Our target was a transcriptional activator domain-containing protein from a Streptomyces species, possibly just one domain of it. The site was a broad surface of helices, strands and loops, mixing hydrophobic and charged side chains.

Target sequence: MANRRLSVLISTVRAVLDPARRHPANRFLVTDPSSVWLNTRHVVLDTVRFHEAARAAIAANAAVEGNRDTAAGVDMVARLEVVVGMYTGDFGEDGELTGEWSERPRAAFAELHRDVVRTLARRCLRLDRCDAAAGWYLRLIGEDGYDESAHLGLIAALSAAGRHGEARRRYRDYAKRMHEIDVHPVPFPTA

We began with this three-helix minibinder: MSEAEKLGYDLGEKMGKAVEEAEEKGASEEEVDIHANLAFLEHKPKNEEQRELYEELKSMIFN

Folding the sequences together gives this model.
Amino acid sequence: MANRRLSVLISTVRAVLDPARRHPANRFLVTDPSSVWLNTRHVVLDTVRFHEAARAAIAANAAVEGNRDTAAGVDMVARLEVVVGMYTGDFGEDGELTGEWSERPRAAFAELHRDVVRTLARRCLRLDRCDAAAGWYLRLIGEDGYDESAHLGLIAALSAAGRHGEARRRYRDYAKRMHEIDVHPVPFPTA
Amino acid sequence: MSEAEKLGYDLGEKMGKAVEEAEEKGASEEEVDIHANLAFLEHKPKNEEQRELYEELKSMIFN
């Protein structure tokens, strides 16, 4: 059943990927259980593991988003925190080996990392872990100072934590950042 | 062409382009592998049959 179609898929990928057979058949597509690459490219495995874990965690969070069970929310926070910890950030730093041709992969991983942190921040706020949520929103703003949803999340988290002076200061910064890019800031929440 | 062949062509083409571009710029083998893996992971299957095959292949590669 799936084995025949899967075999067709694998052979097609290999034939199209490397038509001149410049590389071993398993170089880029290691699929045979008896031919598992143990001589790992540790950086490649770490980035793939992060990508898989991040997308799975975001999908799992979306699947339970309507569930008000506190235990499920706490378990999701723990899972998201593990995934955040898998992101080292040193992938795609300013090394000579990562020149301009690696800019797209670096951006994709950074964007995925921000999606995980955003999901985590929202969960923390939903669980009334306001100080933790504020910390995660600050991390997002540190990576992109023009992230409007992160600024608004931070203001909401600070307000919910009773840190009203900080919420007002952060709103002024947010409004300034939005004006720099010709975006009308949302009014400060008064309720 | 079967859906397996269509998916295999699209994946192979994307991965092959990523490999070729990285090699032409003198990337290390590690960097080439990163680009190939990202091309695979960023692909979006066109229908449910392709999605099933794609997920099975991904499971075999990264289990």

Every structure and binding outcome here came from a model, and none was measured.

## G12→L + E49→D

Honestly, the G12→L + E49→D mutant looked like a big step backward in predicted binding. Binder G12 had grazed target V13, V16 and L17, while binder E49 formed a salt bridge with target R5. The mutant could not be placed reliably. Leucine may have crowded a tight spot, or the shorter aspartate may have fallen short of the arginine.

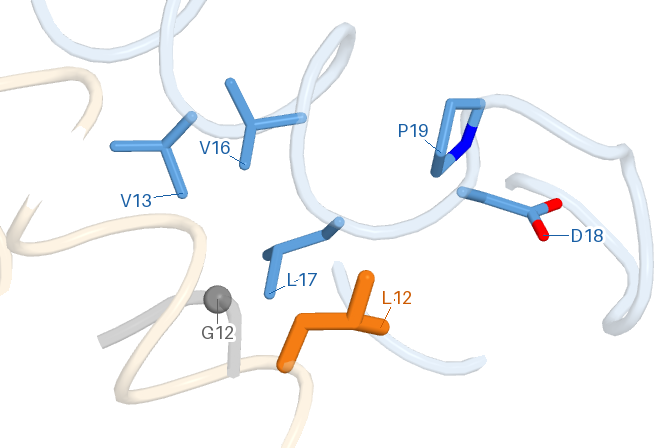
G12→L near target V13, V16 and L17, with the old side chain gray, the new one orange and target residues blue. Here and below, any dashes link polar atoms that lie close in one sampled model; the description keeps to bonds found in a majority of the models.

## L41→P + L53→K

Carrying L41→P + L53→K, the binder was predicted to bind far worse than the starting design. Its L41 had rested against target V48, H51 and E52, and its L53 against target R5. No convincing complex emerged. Proline could have disrupted the second helix, and lysine could have repelled the arginine.

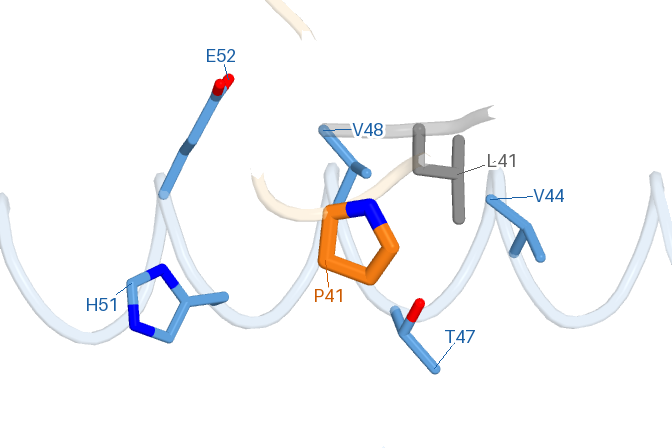
L41→P near target V48, H51 and E52.

## E23→K + E31→D + E42→Q

As far as predicted binding went, E23→K + E31→D + E42→Q was detrimental. Binder E23 had made a salt bridge with target R22 and a hydrogen bond to target H23. Binder E31 had touched target L97 and hydrogen-bonded to target W101, while binder E42 had no lasting contact. The new arrangement was uncertain, but reversing a paired charge or shortening a hydrogen-bonding side chain could each have hurt.

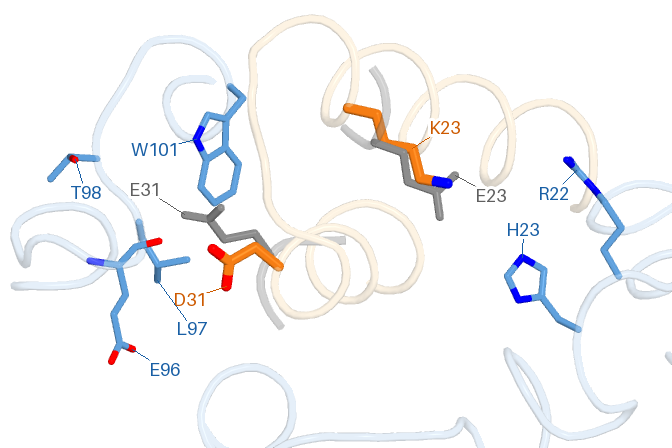
E31→D and E23→K with target L97, W101, R22 and H23.

## E13→R + E23→F

Following E13→R + E23→F, predicted binding was reduced, and the binder's position became unclear. Its E13 had leaned on target V16. Phenylalanine, like lysine before it, could not form a salt bridge with target R22, which suggested a role for the acid, though neither replacement was tested alone.

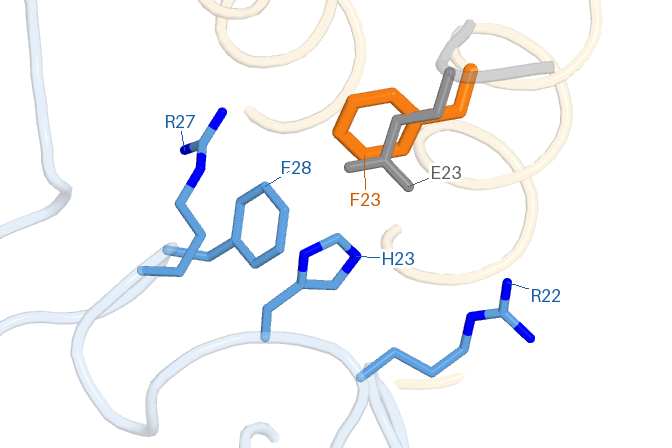
E23→F near target R22 and H23.

## E29→M + F62→Y

The E29→M + F62→Y variant bound about as well as the starting design, going by the prediction. Binder E29's backbone hydrogen bond with target R27 gave way to light methionine contacts with target R27 and R41. Tyrosine kept phenylalanine's packing against target V48, so the extra hydroxyl seemed tolerated. We kept neither substitution.

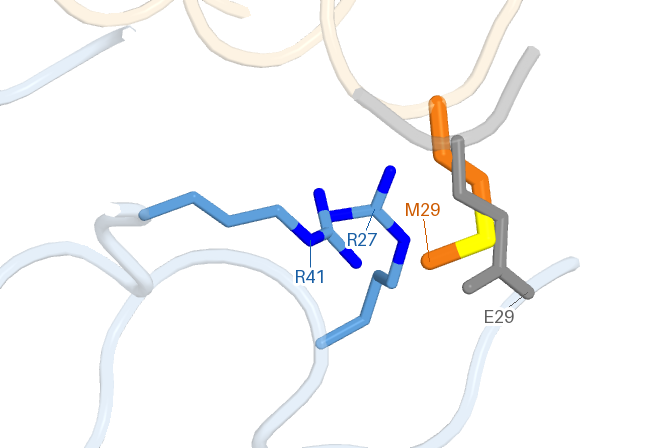
E29→M near target R27 and R41.

## L57→Y + M60→Y

In the model, the L57→Y + M60→Y mutant looked like a wash. Binder Y57 retained leucine's contacts with target L9, I10 and L29 and added L6. Binder Y60 stayed on target T31 but let go of L6. The rings apparently fitted but only redistributed the packing, and were not retained.

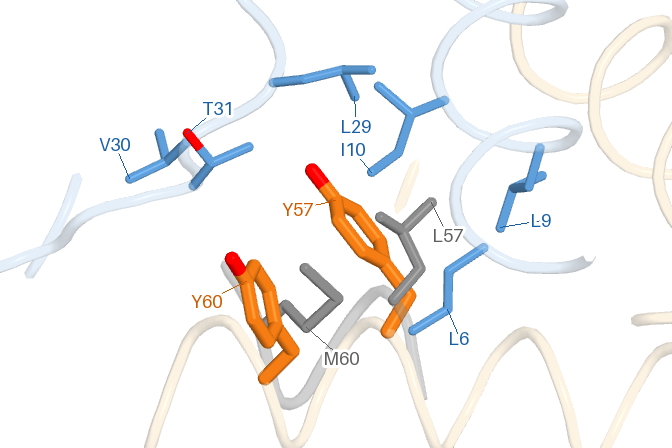
L57→Y and M60→Y near target L6, L9, I10, L29 and T31.

## G8→F + K58→T

With G8→F + K58→T, the binder was expected to bind far worse than the starting design. Its G8 had brushed target L9, T12 and V13, and its K58 had formed a salt bridge with target E52. The model found no dependable fit, perhaps because the ring needed too much room or threonine gave up the charge pair.

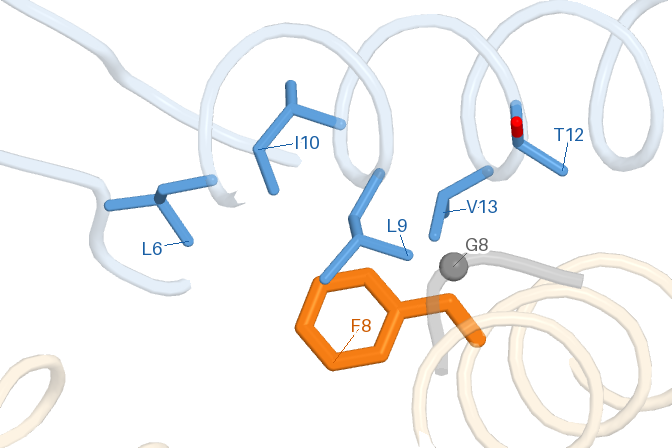
G8→F near target L9, T12 and V13.

## V19→T + E30→K + E31→D

For computed binding, V19→T + E30→K + E31→D was harmful, leaving the complex poorly defined. Binder V19 had touched target F28, binder E30 target V43, and binder E31 target L97 and W101. Threonine added polarity beside an aromatic ring, lysine reversed a charge, and aspartate shortened the reach. Any of these might have been responsible.

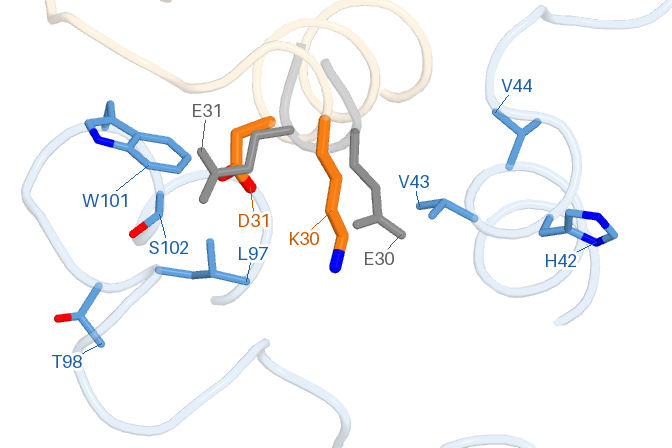
E31→D and E30→K near target V43, L97 and W101.

## Y9→R + K25→E

Following Y9→R + K25→E, predicted binding was essentially unaltered. Binder R9 only skimmed target T12 and V16, where tyrosine had packed against V16. Binder E25 stayed on target W101 and gained a salt bridge with target R104, but binder E31 lost its hydrogen bond to W101. Gains and losses may have canceled, and the starting design stood.

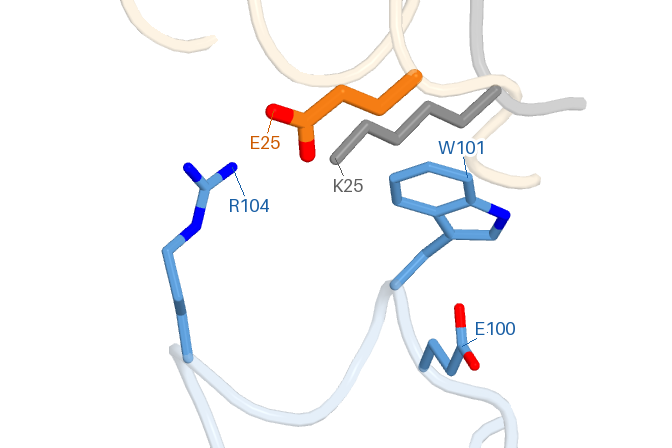
K25→E near target W101 and R104.

## L41→K + F62→I

The L41→K + F62→I variant probably bound worse, according to the model, which could not settle its placement. Both original binder residues had covered target V48. A charged lysine may have suited that hydrophobic spot poorly, or isoleucine may have been an inadequate substitute for the ring.

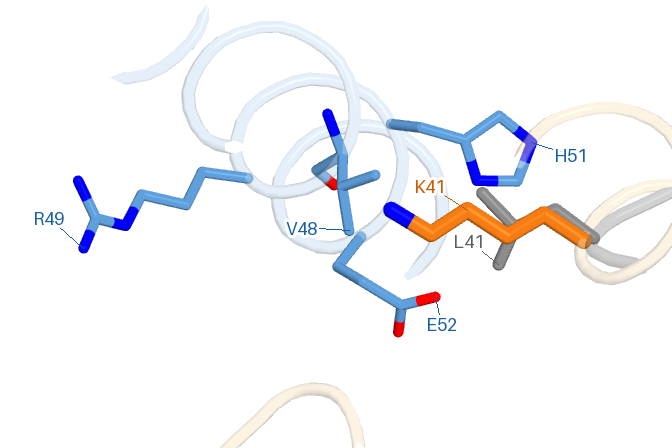
L41→K, laid onto the earlier design's pose, near target V48, H51 and E52.

## N37→L + L41→V

Frankly, the N37→L + L41→V mutant looked like an improvement in predicted binding. Binder L37 kept asparagine's contact with target V48 and also reached target L38, while the smaller binder V41 held only V48. Replacing a polar amide with leucine plausibly suited this greasy patch. Nearby, target R41 switched its salt bridge from binder D33 to binder E30. This became the best design so far.

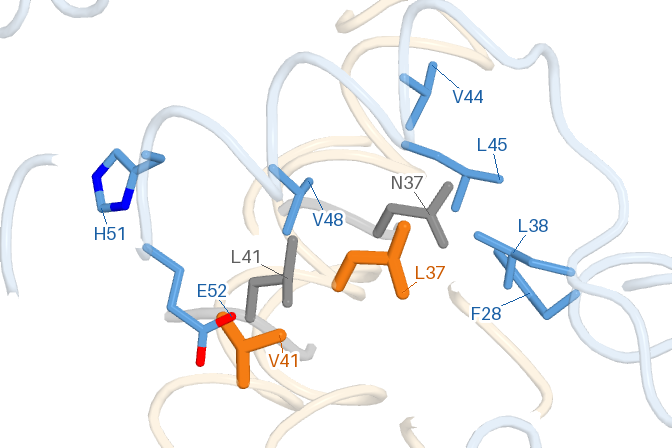
N37→L and L41→V near target L38, V48, H51 and E52.

## E52→Q + E56→K

Carrying E52→Q + E56→K, the binder was predicted to bind like the best design so far. Its Q52 lost glutamate's faint contact with target R5, and its K56 lay against target L6 as glutamate had. Charge seemed to matter little here, and we kept neither substitution.

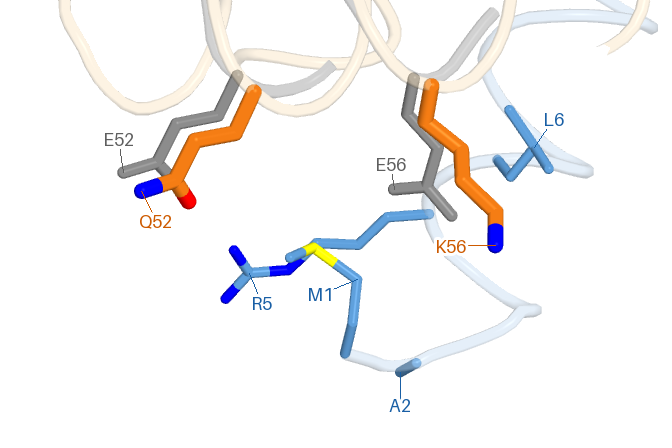
E56→K and E52→Q near target R5 and L6.

## E30→Q + F62→H

As far as modeled binding went, E30→Q + F62→H was severely detrimental. Binder E30 had paired with target R41 and touched target V44, F91 and L97. Binder F62 had nestled against target L45, V48 and R49. No trustworthy structure resulted, but losing the charge or making the ring smaller and more polar were both plausible causes.

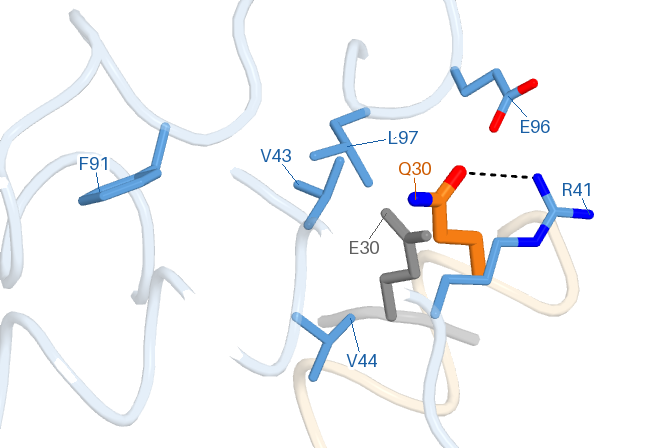
E30→Q near target R41, V44, F91 and L97.

## E31→F + A36→L + I61→L

Following E31→F + A36→L + I61→L, predicted binding was enhanced. Binder residue 31 traded its hydrogen bond with target W101 for packing against target F91, G92 and R106, while still touching P105. Binder L36 reached target L17 and F28, where alanine had made no steady contact. Binder L61 settled onto target V36, W37 and L38, a strand region isoleucine had only grazed. Fuller hydrophobic packing likely helped, and all three were carried forward together.

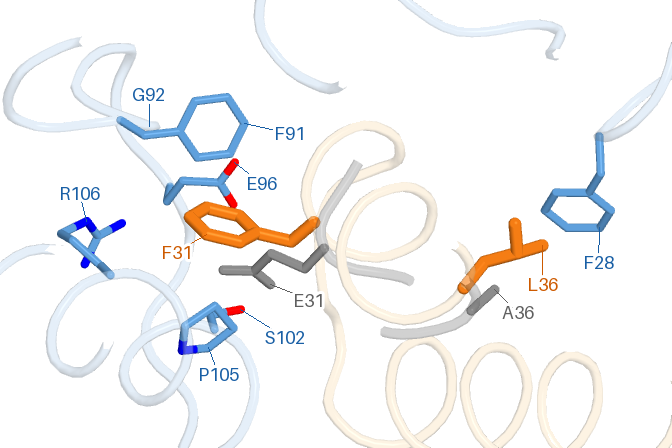
E31→F and A36→L near target F28, F91, G92, P105 and R106.

## V19→A + K25→N

The V19→A + K25→N variant bound better than the best design so far, by prediction. Binder A19 still touched target F28, binder N25 still touched target W101, and binder M15 lost contact with target V13. These contacts did not explain the gain, but both substitutions were kept.

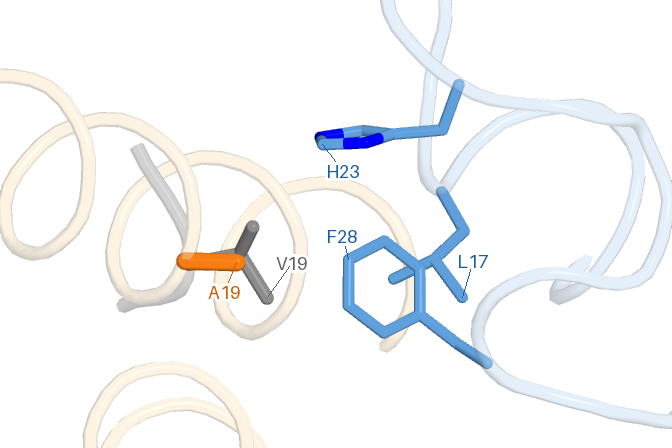
V19→A near target L17, H23 and F28.

## L11→A + F31→L

Honestly, the L11→A + F31→L mutant looked like a major step backward in computed binding, with no reliable placement. Binder L11 had covered target V13, and binder F31 had sat among target F91, G92, L97, S102 and P105. Both substitutions removed hydrophobic bulk, so either could have left a gap.

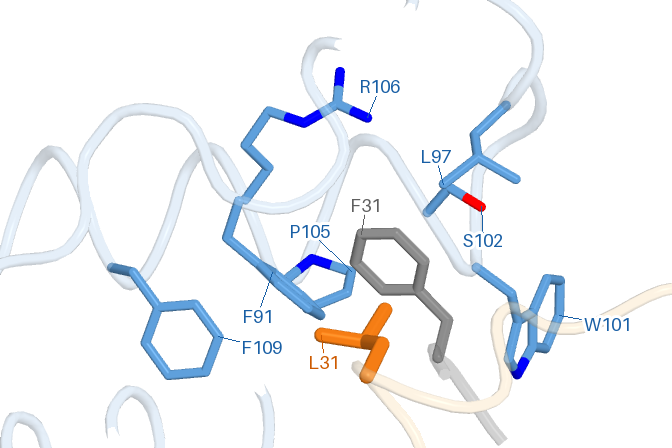
F31→L, laid onto the earlier design's pose, near target F91, L97, S102 and P105.

## The design and the target's preferences

The best design overall carried V19→A + K25→N + E31→F + A36→L + N37→L + L41→V + I61→L. It was predicted to bind far better than the starting design, with a confidently modeled interface.

Final sequence: MSEAEKLGYDLGEKMGKAAEEAEENGASEEFVDIHLLLAFVEHKPKNEEQRELYEELKSMLFN

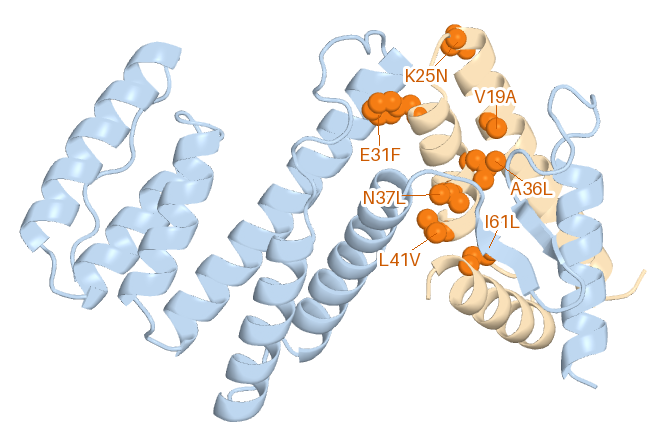
The final complex, with the target pale blue, the binder pale orange and side chains that differ from the start as orange spheres.

So what did this target want? Substitutions always came in groups, so the preference at any one position remained an inference. The predictions favored broad hydrophobic coverage, with binder F31 against target F91 and P105, binder L11 on target V13, and binder L36 on target F28. They also favored binder L37 and F62 around target L38 and V48, a compact valine at binder position 41, and binder L61 along the target's V36 to L38 strand.

Around that packing, the predictions favored complementary charges: binder E30 with target R41, binder E49 with target R5, and binder K58 with target E52. Binder E23, hydrogen-bonded to target H23, also looked worth keeping.

They argued against bulk at the binder's G8 and G12, proline or lysine at its position 41, smaller side chains in place of its L11, F31 or F62, and removal of its acids at 23 and 30.